Substitutions in a minibinder against a LexA repressor DNA-binding domain-containing protein

The binder covers a target surface where acidic helical residues lie beside loops bearing exposed hydrophobic side chains. The target is a LexA repressor DNA-binding domain-containing protein, and the sequence here may be just one of its domains. The binder has 79 residues and meets it with the first and third of its helices. However plausible they look, all structures and binding effects described here are computed, not measured.

Target sequence: MREVQLSDVEVRVYEAVGALESRGQVPYPDLIAEEAGMDEEQVHPPLRSLTDKNLLHREDSPMSGLDFGPRWCARQMA

Starting binder: SPFLRNIRNYMQRIVRLAAQDDAELARRLKAVFDRFLALEQRAPDPANFSEDDMRELRSIVNDFKPALAEYKARRKARQ

Here is the predicted structure of the unmutated complex.
């Protein structure tokens, strides 16, 4: 298997998550898309790819229907 | 609570963004956000939510989503 580098879109999404986190904002897909300058529907493939590459971690809702869905973060709480 | 804090931070950000563009939608979103703040104040630990607290949080989320969707649609139409 060849090593896979990040595409331009993956870099933009990864940097958007980092920027949101640095400002204390929650990296939900709509905020990530706004930060990255993309449509919301376009961020899900790079989010999935970055998660598969262990650069992001998907956090699911702990109580279904009681928040705004999953979010993606670049770091874990200790 | 991290769970409630994340909801609060997200709703607050959306209200602030809407206020830059659409005062009517910002007021609708703010009204729902104020209901969340009242819930968080009276029940700050979701492990201790009553059935009424769970119902209210679900109602808050369900009321916020349509106004949020309208905001996103209006913002997209301005592009």
């Amino acid at each position: 298997m060849r090593e896979v580098q990040l595409s331009d879109v993956e870099v933009r999404v990864y940097e958007a998550v980092g920027a949101l986190e640095s400002r204390g904002q929650v990296p939900y897909p709509d905020l990530i898309a706004e930060e990255a300058g993309m449509d919301e529907e376009q961020v899900h493939p790079p989010l999935r790819s970055l998660t598969d590459k262990n650069l992001l971690h998907r956090e699911d809702s702990p109580m279904s229907g009681l928040d705004f869905g999953p979010r993606w973060c670049a770091r874990q709480m200790a | 609570s991290p769970f409630l804090r994340n909801i609060r931070n997200y709703m607050q950000r959306i209200v602030r963004l809407a206020a830059q563009d659409d005062a009517e939608l910002a007021r609708r979103l703010k009204a729902v956000f104020d209901r969340f703040l009242a819930l968080e104040q009276r029940a700050p630990d979701p492990a201790n939510f009553s059935e009424d607290d769970m119902r209210e949080l679900r109602s808050i989320v369900n009321d916020f989503k349509p106004a949020l969707a309208e905001y996103k649609a209006r913002r997209k139409a301005r592009q």

Each step modifies the best design so far and is compared with it.

What happens with I to N at position 7, in binder helix 1, where the isoleucine rests against target D67?

Result: Predicted affinity is much higher, and N7 is carried forward. The asparagine still meets target D67 and adds a hydrogen bond to the backbone of target L66. A small amide probably suits this polar loop edge better than a hydrocarbon does.

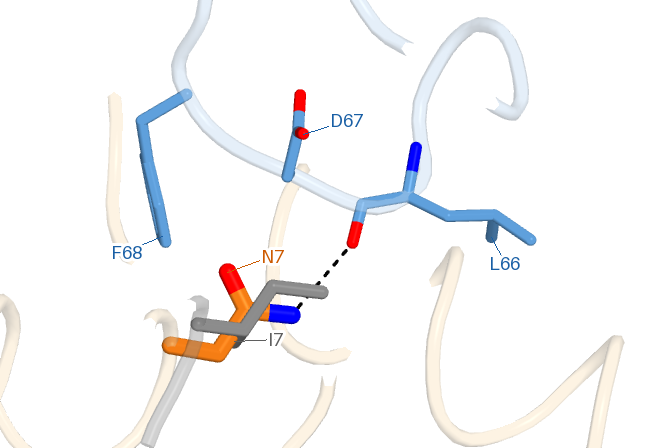
I to N at position 7, with the old side chain gray, the new one orange, and target L66, D67 and F68 blue. Dashes in these pictures mark polar contacts in a single prediction; the text counts only contacts that most of the models share.

What about I to R at position 14 together with L to Y at position 57? Binder I14, in helix 1, grazes target D30 and L31, while binder L57, in helix 3, lies against target L66.

Result: The pair is predicted to be deleterious and is dropped. The arginine forms salt bridges with target D30 and E34, and the tyrosine hydrogen-bonds to the target L66 backbone. However, binder N7 and M54 lose their packing with target D67 and L66, respectively. Such shifts may outweigh the new bonds.

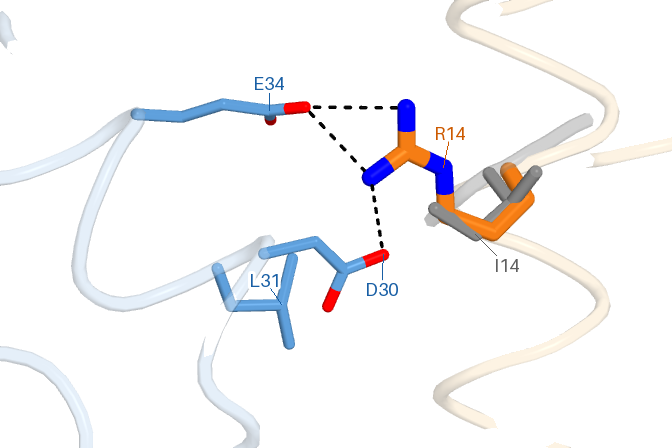
I to R at position 14, with target D30, L31 and E34.

How does R to L at position 13 fare, where the helix 1 arginine touches target L31?

Result: Predicted affinity is lower, so R13 stays. The leucine touches both Q25 and L31 of the target, and these contacts do not explain the decline.

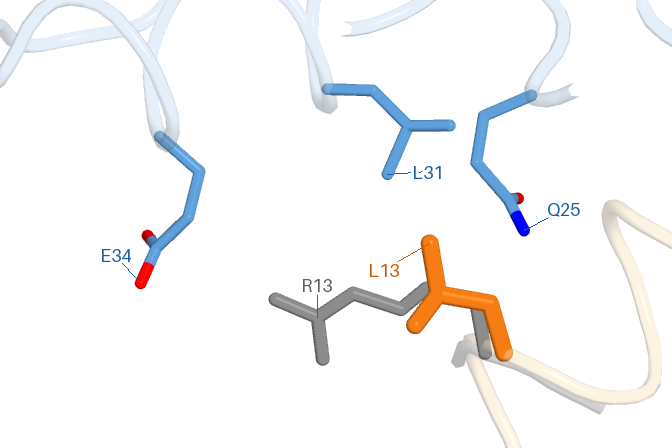
R to L at position 13, with target Q25, L31 and E34.

And R to M at position 13, replacing the same arginine beside target L31?

Result: This substitution is predicted to be neutral and is not kept. Methionine reaches the same target residues as leucine. Perhaps a flexible, unbranched chain, which it shares with arginine, matters more here than charge.

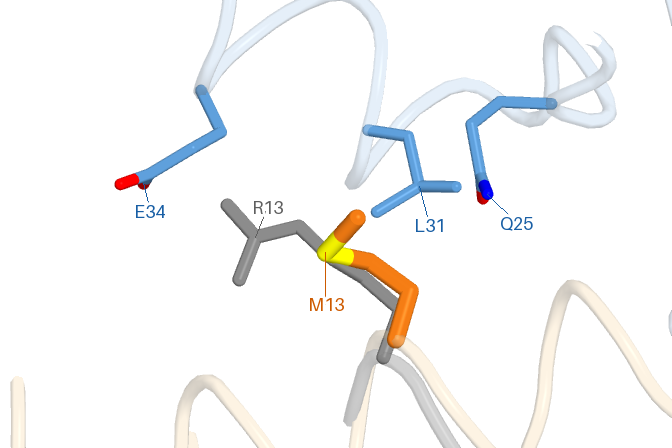
R to M at position 13, near target Q25, L31 and E34.

What follows from N to G at position 6, where the helix 1 asparagine leans on target V26?

Result: The substitution is predicted to be beneficial, and G6 joins the best design so far. Glycine hardly reaches target V26 and usually destabilizes helices, so the gain has no obvious explanation, although it may relieve crowding.

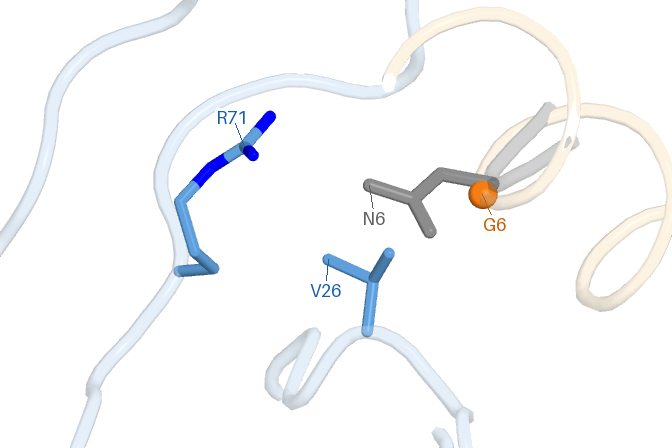
N to G at position 6, with target V26 and R71.

What does V to Y at position 61 do? This helix 3 valine sits against target L66, D67 and F68.

Result: It is predicted to be severely damaging, and V61 remains. The tyrosine hydrogen-bonds to the target L66 backbone but loses target F68, while binder F3 leaves target M63 and L66. The ring is probably too large to let the loop sit as before.

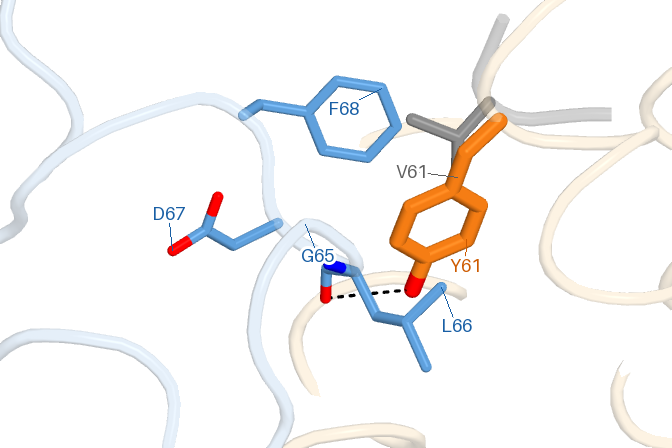
V to Y at position 61, with target G65, L66, D67 and F68.

What if I to W at position 14 is combined with L to I at position 17? In helix 1, I14 only brushes target D30 and L31, and L17 has little contact with target E34.

Result: Predicted affinity is higher, and both are carried forward. The tryptophan lies against target D30 and L31 and hydrogen-bonds to D30, while the new isoleucine settles against target E34. An indole offers both a broad surface and a hydrogen-bond donor, which plausibly suits this mixed patch, but neither substitution can be credited alone.

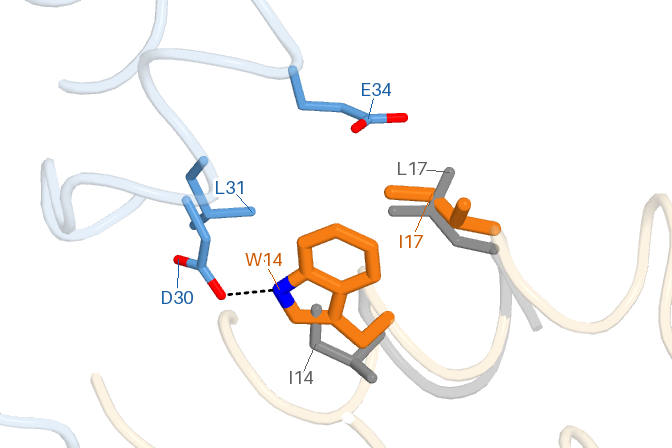
I to W at position 14 and L to I at position 17, with target D30, L31 and E34.

How does L to Y at position 57 behave on its own, replacing the leucine against target L66?

Result: Predicted affinity is much lower, so L57 is retained. The tyrosine meets target M63 instead, and binder N7 loses its hydrogen bond to the target L66 backbone, bonding to target Y28. As in the earlier pairing, the extra bulk seems to disturb how the binder holds the loop.

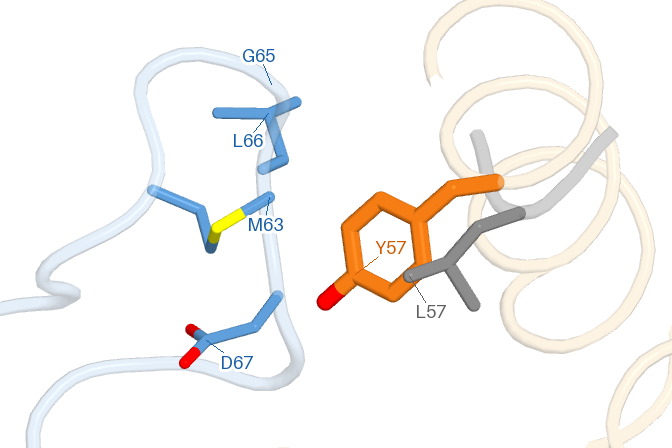
L to Y at position 57, with target M63, G65, L66 and D67.

What is the effect of M to K at position 54, where the helix 3 methionine contacts target M63 and L66?

Result: Lysine is predicted to be tolerated but is not adopted. It keeps only a faint contact with target L66, suggesting that the methionine's packing contributes little.

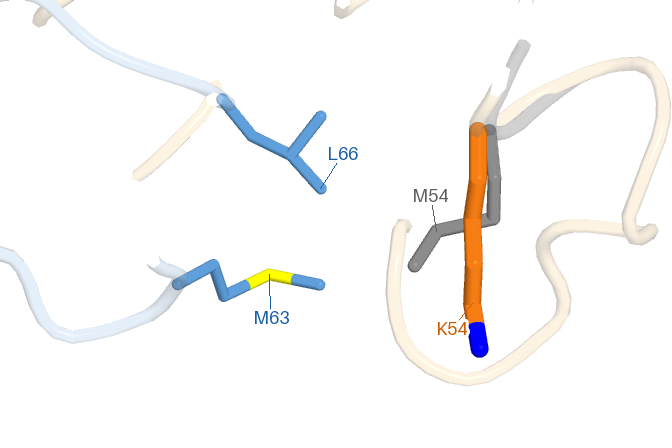
M to K at position 54, with target M63 and L66.

What comes of N to K at position 7 plus F to M at position 64? Binder N7 bonds to the target L66 backbone and touches target D67, and binder F64, in helix 3, meets target F68.

Result: Together they are predicted to be deleterious, and neither is kept. The lysine preserves the backbone bond and adds a salt bridge to target D67, and the methionine still meets target F68. Binder F3, however, loses target L66 and D67. That loss may be the cost, though either substitution could be responsible.

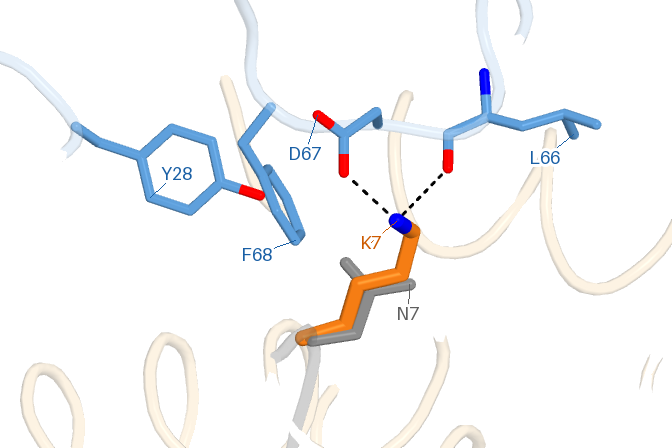
N to K at position 7, with target Y28, L66, D67 and F68.

How about R to M at position 13 with R to Y at position 75? Binder R13 now touches target Q25 and L31 and pairs with target E35, close to the like charge of target R23. Binder R75, in helix 3, forms a salt bridge with target E34.

Result: Predicted affinity is about the same, and both arginines stay. The methionine makes only glancing contacts and the tyrosine no lasting ones, but binder K76 takes over the bridge to target E34. This handover, and less repulsion from target R23, may offset the losses.

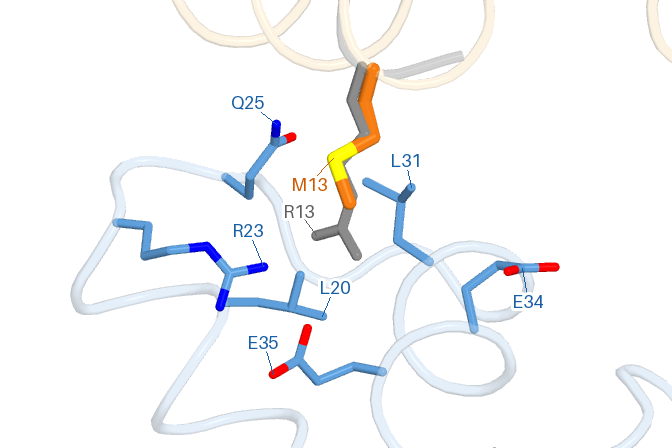
R to M at position 13, with target R23, Q25, L31 and E35 among the residues drawn.

What happens with Q to R at position 41 and M to F at position 54? Binder Q41, in helix 2, has no persistent target contact, while M54 touches target M63 and L66.

Result: The combination is predicted to be neutral and is set aside. The arginine does not engage the target, and the phenylalanine touches only target L66. Position 54 again appears permissive.

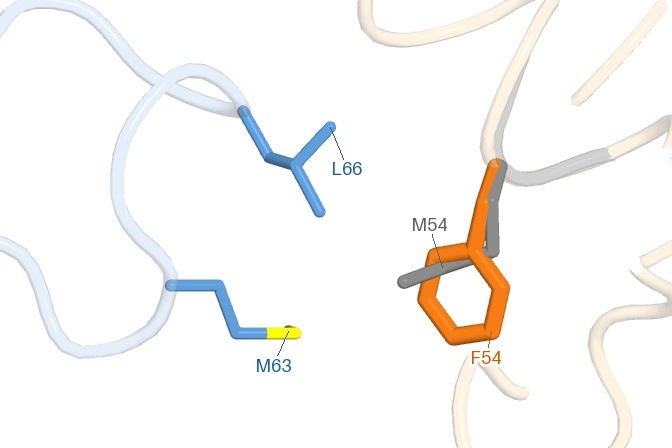
M to F at position 54, beside target M63 and L66.

What about I to Y at position 17 with R to H at position 75? Both old residues meet target E34, the isoleucine by packing and the arginine through a salt bridge.

Result: This step is predicted to be highly damaging and is discarded. The tyrosine hydrogen-bonds to target E34, but the histidine makes no stable contact, and binder N9 loses a backbone hydrogen bond to target Q25. The lost salt bridge may matter more when no lysine replaces it, or the tyrosine may fit poorly. The pair cannot separate these explanations.

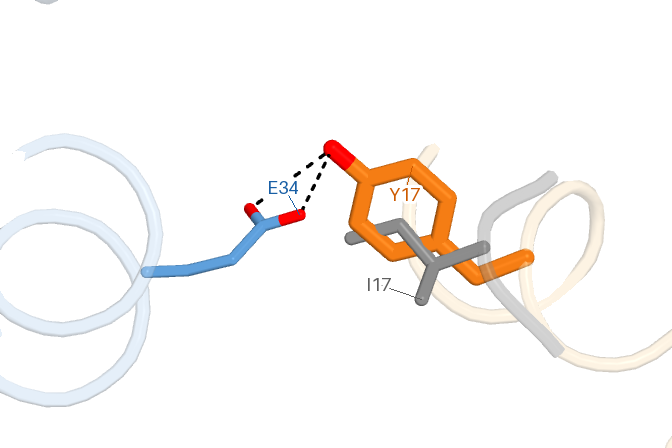
I to Y at position 17, with target E34.

How does N to P at position 7 fare, replacing the asparagine that touches target D67 and bonds to the target L66 backbone?

Result: Predicted affinity is far lower, and N7 stays. Proline touches target L66 but cannot donate a hydrogen bond, and binder F3 loses target M63, L66 and D67. The missing bond and proline's tendency to distort helices probably both contribute.

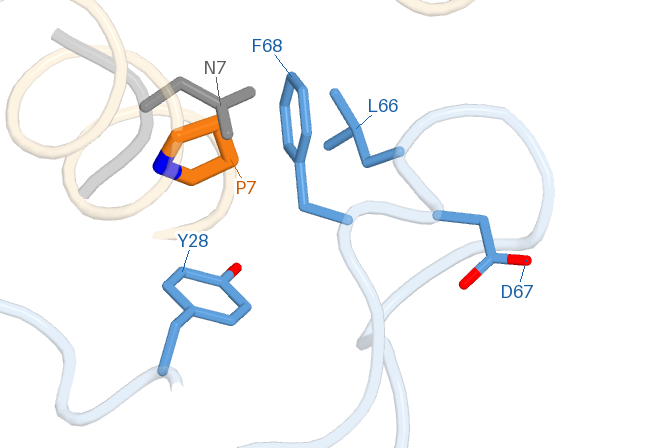
N to P at position 7, with target Y28, L66, D67 and F68.

What if G to Y at position 6 accompanies Y to F at position 10? Binder G6 scarcely meets target V26. Binder Y10, also in helix 1, nestles among target Y28, D30, L31 and F68 and hydrogen-bonds to D30.

Result: The pair is predicted to be strongly deleterious and is not kept. The phenylalanine retains the packing but lacks the hydroxyl that bonds to target D30, while the new tyrosine lies against target V26. The lost bond, crowding at position 6, or both could be the cause.

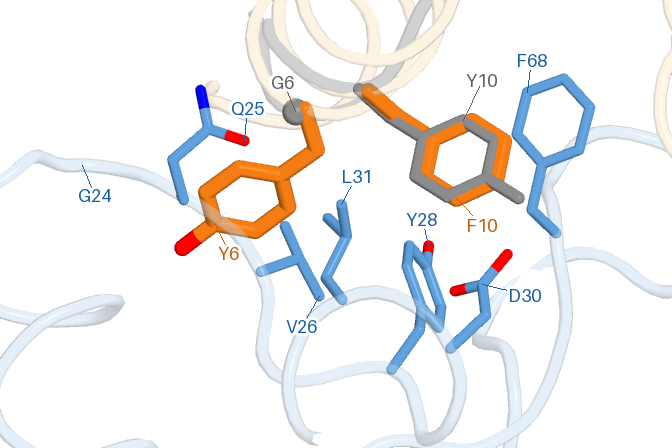
G to Y at position 6 and Y to F at position 10, with target residues including V26, Y28, D30 and F68.

What does M to V at position 54 do, shortening the side chain that meets target M63 and L66?

Result: Valine is predicted to be tolerated, with no clear gain, so M54 remains. It touches only target L66, a further sign that reaching target M63 from here is dispensable.

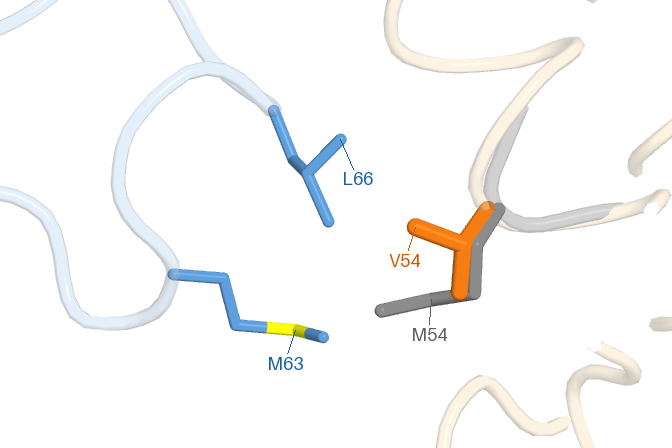
M to V at position 54, with target M63 and L66.

What follows from L to F at position 68 of the binder, where the helix 3 leucine just skims target D30?

Result: Predicted affinity is much lower, and the leucine is retained. The new ring presses against target D30. The contacts alone do not explain so large a drop, though covering a carboxylate with a nonpolar ring may deprive it of water.

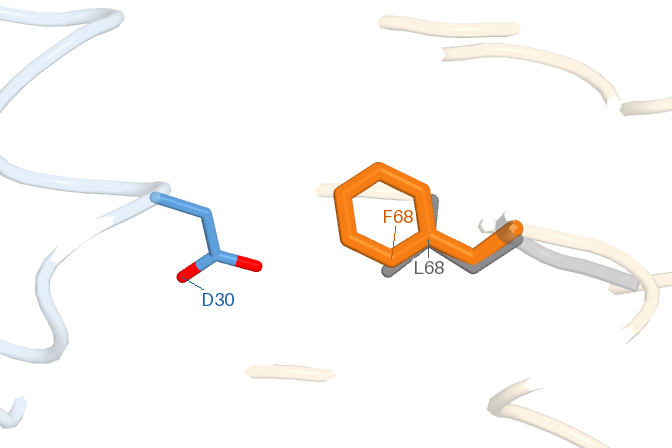
L to F at binder position 68, with target D30.

The best design overall carries N to G at position 6, I to N at position 7, I to W at position 14 and L to I at position 17. Its predicted affinity is much higher than the starting binder's, and its interface is modelled with confidence.

Final binder: SPFLRGNRNYMQRWVRIAAQDDAELARRLKAVFDRFLALEQRAPDPANFSEDDMRELRSIVNDFKPALAEYKARRKARQ

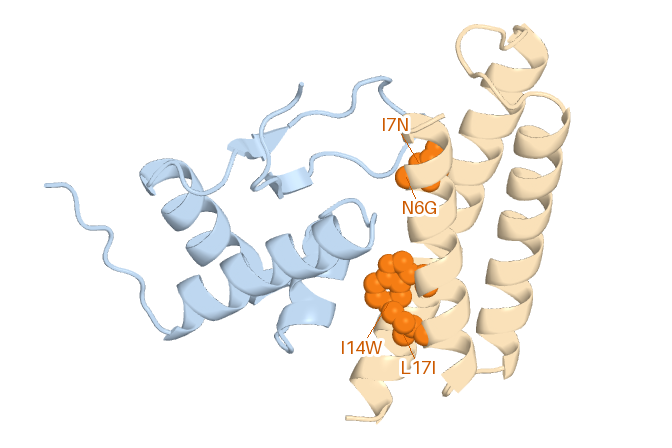
The final complex, with the target pale blue, the binder pale orange, and side chains that differ from the start as orange spheres.

What does this target want from a binder? Along the target loop from P62 to F68, the predictions favor a small hydrogen-bond donor, asparagine, at binder position 7, surrounded by hydrophobic packing from binder F3, M11, L57, V61 and F64. At target D30 and L31, they favor aromatics that also donate hydrogen bonds, binder Y10 and W14, with I17 alongside, although that evidence comes from paired substitutions. Glycine is preferred to asparagine at binder position 6. Binder K72 and R75 supply positive charge opposite target D30, E34 and E40. Binder position 13 does better with arginine or methionine than with leucine, while position 54 accepts varied side chains.

The predictions disfavor proline at binder position 7 and bulky rings at positions 57, 61 and 68. They also suggest that a new hydrogen bond or salt bridge is a poor trade when it disturbs the existing contacts around target L66 and D67.